Biochemist: The target is a DinB family protein from Cytophagales: MKKYSPQQWIEPLTESVEAHLIRATEVYQNLSDADMNTPPADGGWSVAQCLEHLNSYGHFYLPAVRKALHAVASPAEPSGGTYRSGWLGRYFINMMKPENTKKFKAFKGHIPAPKLDGAAVVAEFIEQQEQWLRLLDEVNRVAELNARVPISISPLVRLKLGDVFGFVIAHNARHIQQADRVLAGTLERA

The starting design is a 63-residue minibinder: MSEEEEEKRERLEAIRRELRELWDAVQEILKKTKDPEDRRKIRRAWIKIQRMLGRVDRAIRKL

Computed backbone of the complex, before any changes:
Amino acid sequence: MKKYSPQQWIEPLTESVEAHLIRATEVYQNLSDADMNTPPADGGWSVAQCLEHLNSYGHFYLPAVRKALHAVASPAEPSGGTYRSGWLGRYFINMMKPENTKKFKAFKGHIPAPKLDGAAVVAEFIEQQEQWLRLLDEVNRVAELNARVPISISPLVRLKLGDVFGFVIAHNARHIQQADRVLAGTLERA
Amino acid sequence: MSEEEEEKRERLEAIRRELRELWDAVQEILKKTKDPEDRRKIRRAWIKIQRMLGRVDRAIRKL
């Protein structure tokens, strides 16, 4: 498996979250409620539903990651060690990457509601991305990525902290790309 | 429009003008900045101003 410095692992993730935050502030927060809630022709999720699905993951993972960081963030001695993605963590990261075109059923706790306040959904998504940036800055300073974090679909499964960052942010990218395809289809039909 | 609502609109519009001036200034600084770490800090400030502009615009529309 590839080895990374903690900074080499975290920097691309930080760039992704910044890109998602730019997209949300330039586009999503300015959409009408109608455009936010218009489903695609094929009957999948609207833009609002994609973002609310991501918000539901943040409800679980933001506190879980914050707790793990506080547990390792005693006097800030950067480890200087290497990071290696775990086998299971890499499996989940690859499953969630936008390049994986397989469709999966959302876990029950992550199914978005059919009627949403689009402005509220986007406002929460933006707030969560700012929280992810703060956590990424903190973990980059602490340089400790091996703490174990539970995942939302099973209390028995724990991933390395670095892999949880990778997994959640790949998942964000996946549904941002989905939302963008939905929006592009809406504008073509208008 | 009530006197209270007109005063609120005027305050929000003044805030929006100030935020636009800051947005423009930060964008110009970003264009001139080459250090990657400095660019990141400046871009994050620019994004926060853009978020605030969206919130002020929505507040004005609700009047």

How does it sit?

Structural biologist: It is helical, but has no reliable placement on the target. All structures and binding outcomes here are computed, not measured.

Biochemist: Would replacing R to Y at position 51 likely compromise the binder's hold?

Structural biologist: Unlikely; it would probably tighten greatly. The binder now settles into place, with Y51, on its second helix, against target T25 and I126 and hydrogen-bonded to E127. Tyrosine seems suited to this mixed surface, offering a ring for packing and a polar hydroxyl. This variant becomes the parent for further replacements.

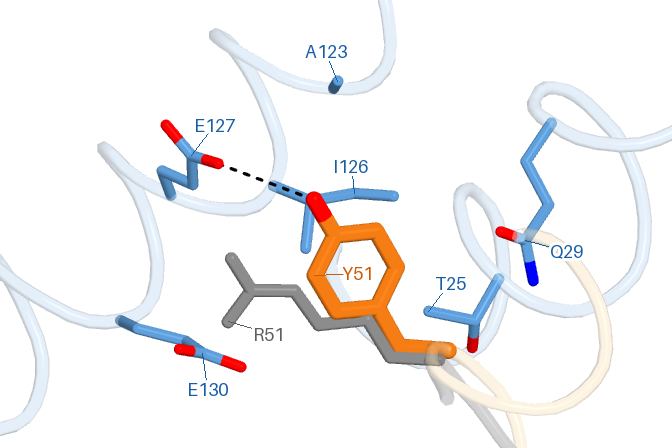
R to Y at position 51, old side chain gray and new orange, with target T25, I126 and E127 in blue. Each close-up shows one of several predicted models, with close polar atoms joined by dashes; the text counts only contacts that most of the models share.

Biochemist: Is tighter binding predicted with R to Y at position 40 and W to R at position 46?

Structural biologist: No, far weaker, with no dependable pose. The parent's R40 forms salt bridges with target E11 and E18, while its W46 only grazes target I22. Losing those bridges may be responsible, though neither replacement is isolated.

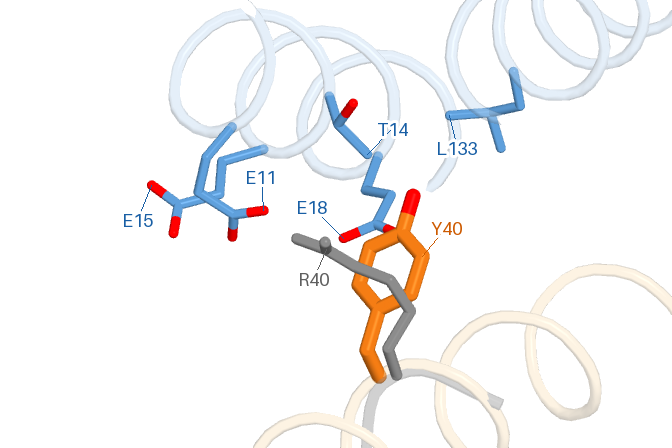
R to Y at position 40, overlaid on the parent's pose, with target E11, T14 and E18.

Biochemist: What happens with E to R at position 6, R to T at position 40 and Y to R at position 51?

Structural biologist: Binding probably deteriorates sharply, and the placement becomes uncertain. Binder E6 has no lasting target contact, so I suspect the loss of R40's charge and Y51's ring.

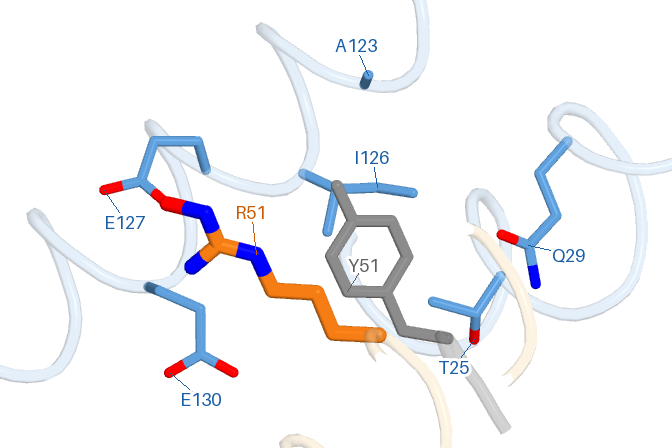
Y to R at position 51, with target T25, I126 and E127.

Biochemist: Would D to S at position 38 and R to K at position 43 likely compromise the hold?

Structural biologist: Unlikely; it would probably tighten. Binder K43 keeps arginine's salt bridge to target E18 and adds packing against E18 and I22. Position 38 makes no steady contact either way. Lysine may fit more snugly, but the credit can't be divided. Both replacements enter the parent.

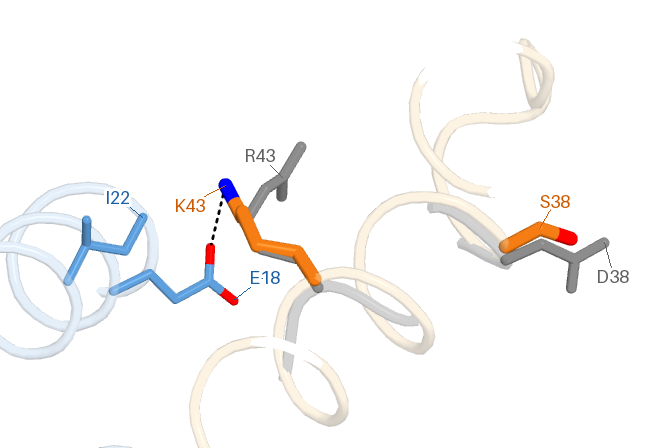
R to K at position 43 and D to S at position 38, with target E18 and I22.

Biochemist: Is the variant with R to S at position 40 and I to N at position 47 expected to bind more tightly?

Structural biologist: No; predicted binding is much weaker, without a settled pose. The parent's I47 rests on target L21 and I22, a hydrophobic patch that polar asparagine probably suits poorly. Serine also cannot replace R40's salt bridges.

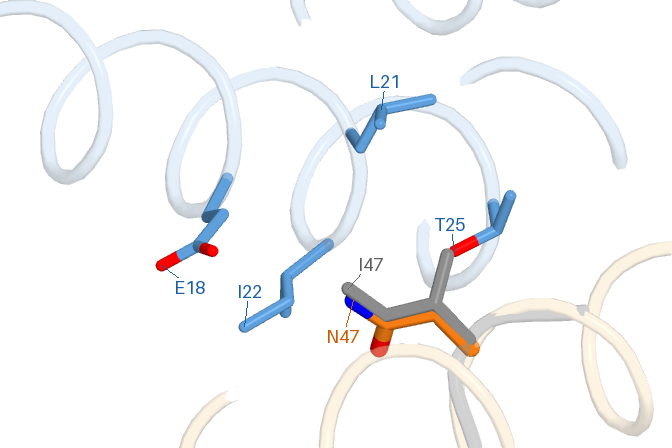
I to N at position 47, overlaid on the parent's pose, with target L21 and I22.

Biochemist: What happens when the binder carries W to L at position 46 and R to K at position 58?

Structural biologist: Binding probably deteriorates. The smaller L46 loses tryptophan's contact with target I22, while K58 still meets target A119. Binder K43 also lets go of target E18, and binder R40 of target T14, so the cost may be spread along the helix.

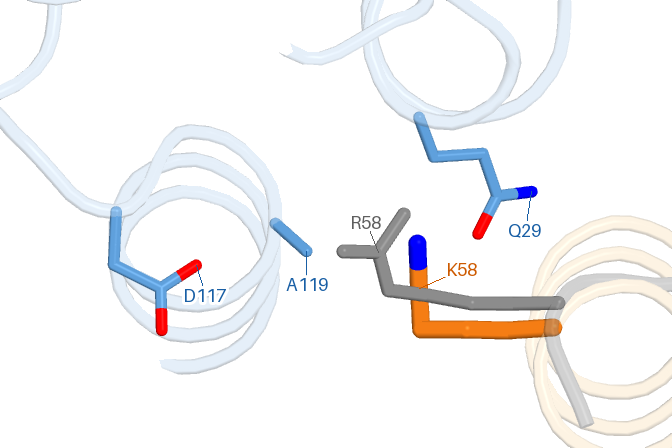
R to K at position 58, with target Q29, D117 and A119.

Biochemist: Would G to H at position 54 and R to N at position 61 likely loosen the hold?

Structural biologist: Yes, likely severely, leaving no clear placement. In the parent, G54 skims target Q29 and N30, and binder R61 brushes that same Q29. Histidine may not fit where glycine does, though these faint contacts don't establish the cause.

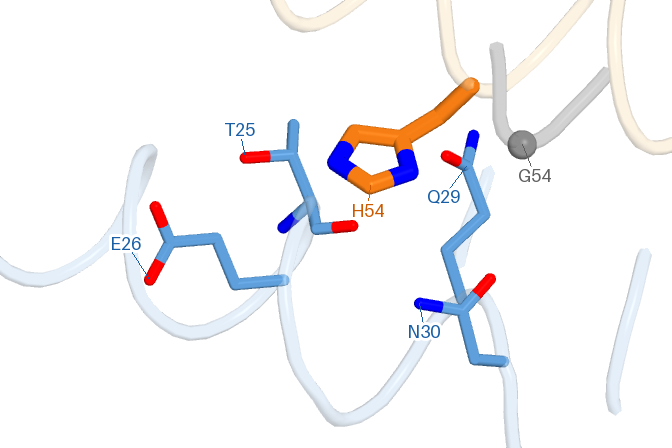
G to H at position 54, with target Q29 and N30.

Biochemist: Does predicted binding tighten with E to K at position 21, Q to K at position 27 and R to L at position 58?

Structural biologist: Yes, it is predicted to tighten. Binder L58 lies against target A119, as arginine did, and may suit that nonpolar side chain better. The new first-helix lysines make no lasting contact, but could complement the acidic site from afar. Binder W46 loses its packing against target I22, so contacts alone don't explain the gain. All three replacements carry forward.

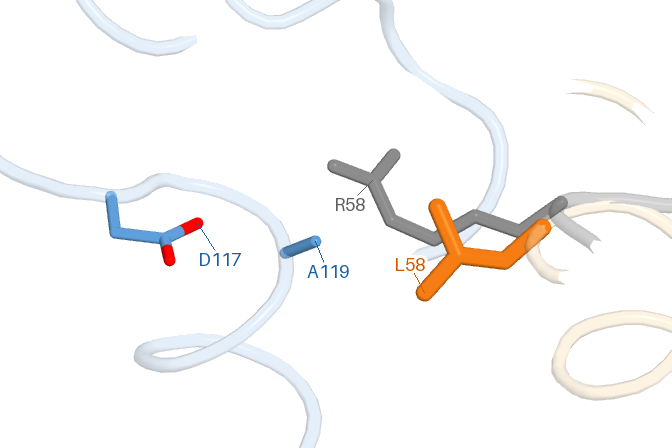
R to L at position 58, with target D117 and A119.

Biochemist: What happens to binding with Q to L at position 50?

Structural biologist: It probably deteriorates greatly. Leucine retains the packing against target T25 and E26 and the backbone hydrogen bond to Q29, but cannot make glutamine's hydrogen bond to T25. Binder Y51 also loses its bond to target E127, and binder K43 its packing against target E18. Glutamine's amide may help align the helix.

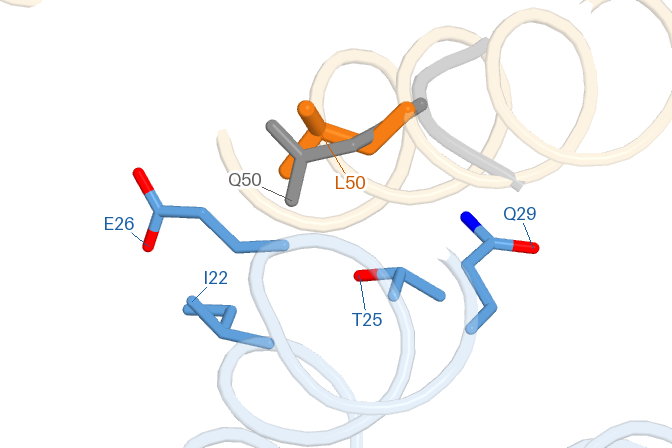
Q to L at position 50, with target T25, E26 and Q29.

Biochemist: Would K to R at position 43 and Y to E at position 51 likely compromise the hold?

Structural biologist: Yes, probably by a lot. Binder E51 still touches target T25 and I126, but loses the bond to E127 and puts negative charge beside E130, which presumably repels it. Binder R43 keeps the bridge to target E18 without lysine's packing.

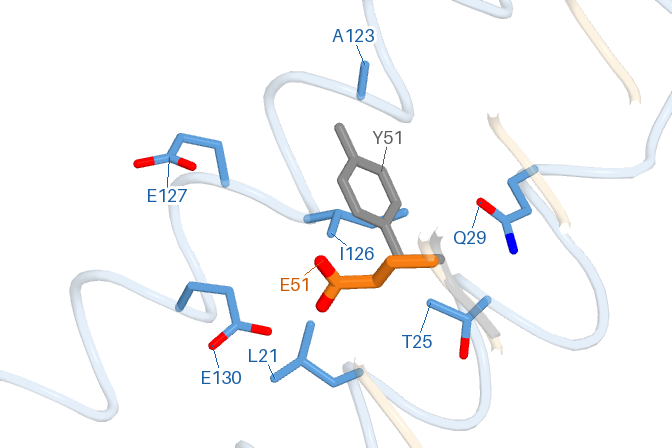
Y to E at position 51, with target T25, I126, E127 and E130.

Biochemist: Should we expect tighter binding from R to K at position 11, Q to L at position 50 and R to L at position 55?

Structural biologist: No, expect far weaker binding. The binder gains some packing and loses some, and its hydrogen bonds to target T25 and E127 disappear again. Positions 11 and 55 have little or no contact before or after, and L50 alone is already harmful, making it the likely cause.

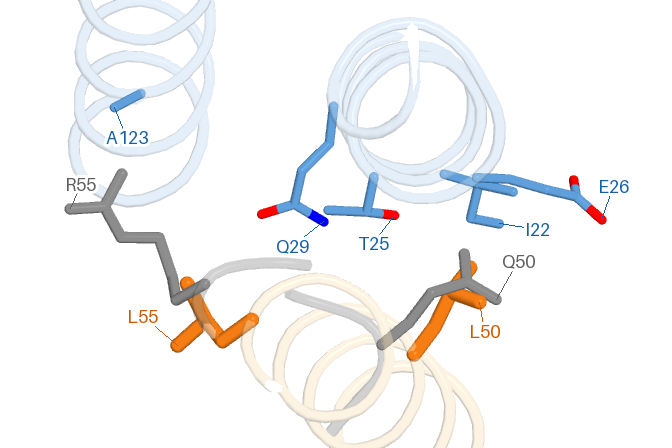
Q to L at position 50 and R to L at position 55, with target I22, T25 and Q29.

Biochemist: What happens with E to A at position 4, R to L at position 9 and R to A at position 61?

Structural biologist: Binding probably stays level. Positions 4 and 9, on the first helix, don't engage the target, and A61 gives up only a glancing touch on target Q29. The parent is retained.

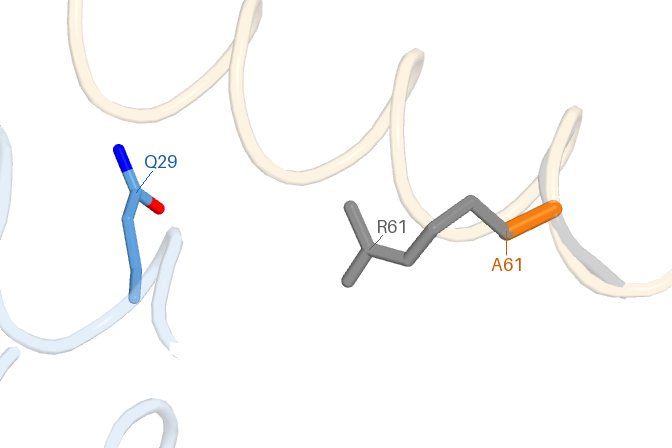
R to A at position 61, with target Q29.

Biochemist: Would Q to R at position 50 and Y to Q at position 51 likely weaken the hold?

Structural biologist: Yes, likely drastically, with no trustworthy pose. The parent's Q50 and Y51 both press against target T25. Arginine may not reproduce glutamine's hydrogen-bond geometry, and glutamine lacks tyrosine's broad ring and reach.

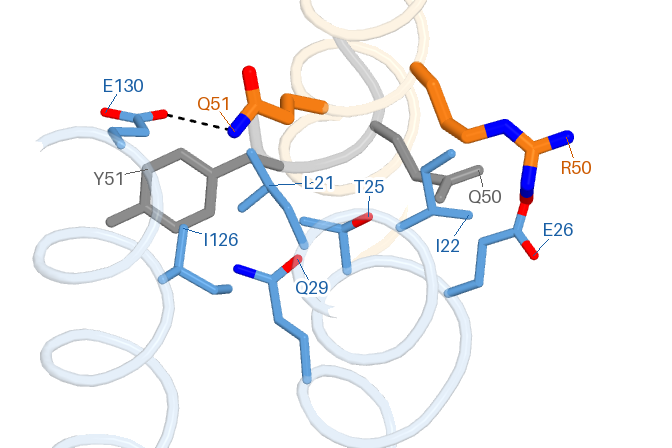
Q to R at position 50 and Y to Q at position 51, with target T25, E26 and I126.

Biochemist: Is tighter binding predicted with K to R at position 43, W to L at position 46 and D to N at position 57?

Structural biologist: No, much weaker. Binder R43 bridges target E11 and E15 as well as E18, L46 nestles against target I22, and N57 drops a faint contact with target N30. But the binder shifts, breaking its K48 bridge to target E130 and its Q50 bond to target T25. The new contacts apparently don't compensate.

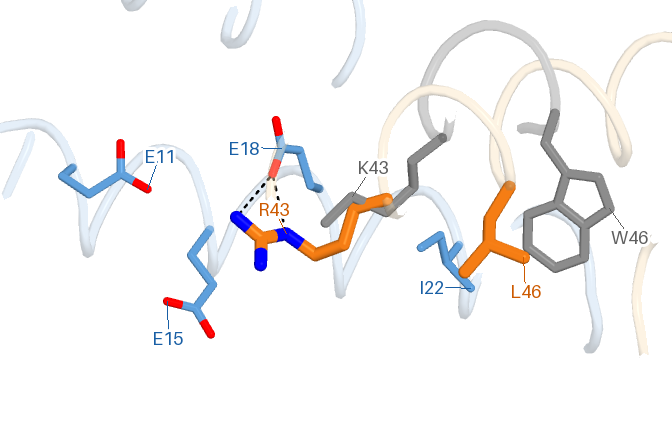
K to R at position 43 and W to L at position 46, with target E11, E15, E18 and I22.

Biochemist: What happens with K to R at position 48, Y to A at position 51 and R to F at position 61?

Structural biologist: Binding probably falls steeply, and no definite pose emerges. Binder R48 keeps the charge that pairs with target E130, and position 61 is peripheral, so losing tyrosine's packing and hydrogen bond is the likeliest explanation.

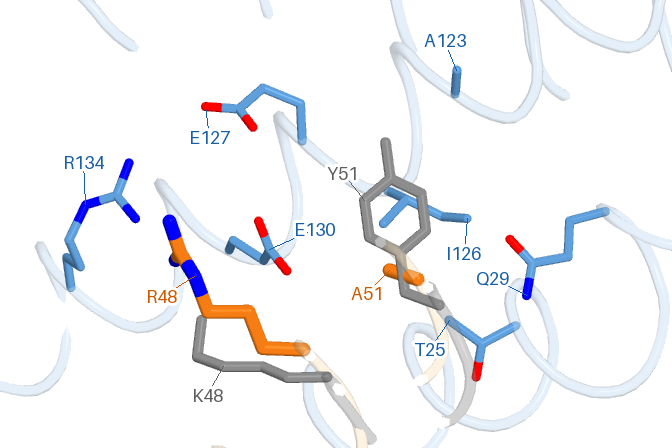
Y to A at position 51 and K to R at position 48, with target I126, E127 and E130.

Biochemist: Would Q to K at position 50 likely compromise the hold?

Structural biologist: Yes, it likely would. Lysine keeps the packing and backbone bond and gains a salt bridge to target E26, but loses the hydrogen bond to T25. That bridge may explain why it costs less than leucine.

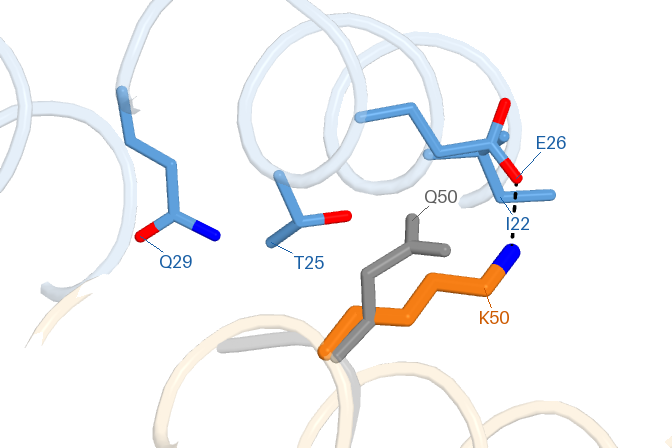
Q to K at position 50, with target T25, E26 and Q29.

Biochemist: Is the variant with E to N at position 5 predicted to bind more tightly?

Structural biologist: No, predicted binding is essentially unchanged. Neither side chain at this first-helix position holds any contact with the target, and the parent stays.

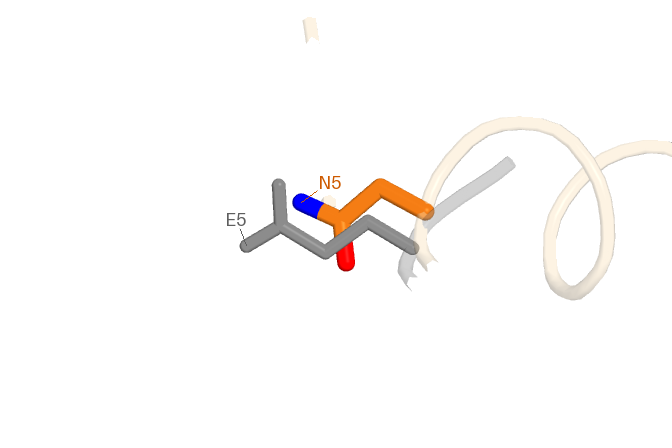
E to N at position 5, with no target residue near enough to draw.

Biochemist: Which design comes out best overall?

Structural biologist: The parent carrying K21, K27, S38, K43, Y51 and L58, predicted to bind far better than the start, in a well-defined pose: MSEEEEEKRERLEAIRRELRKLWDAVKEILKKTKDPESRRKIKRAWIKIQYMLGRVDLAIRKL

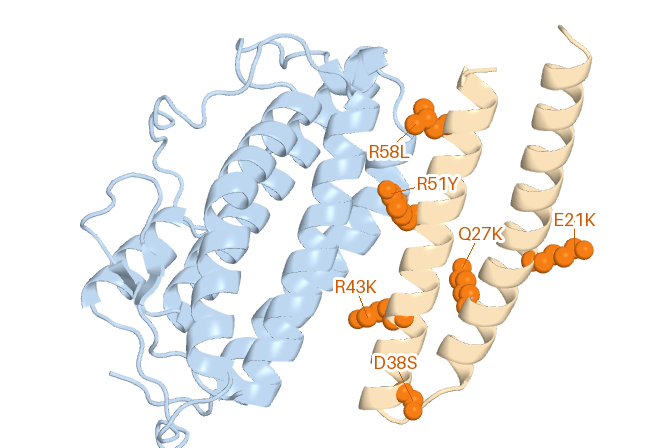
The final complex, target pale blue and binder pale orange, with side chains that differ from the start as orange spheres.

Biochemist: What does this target want from a binder?

Structural biologist: The predictions favor a helix combining positive charges with nonpolar packing. Binder R40, K43, R44 and K48 pair with the target's acidic E11, E18, E130 and D137. Hydrophobic I47 covers target L21 and I22, and L58 meets target A119. Position 50 favors glutamine, hydrogen-bonded to target T25, and position 51 tyrosine, spanning target T25 and I126 and bonding to E127. These two have the clearest support, from single replacements.

Avoid trading their hydrogen bonds for extra packing or salt bridges. Combined replacements also argue, less directly, against removing the binder's charge at position 40, or placing a polar residue at 47, an acid at 51, bulk at 54, or leucine or arginine at 46.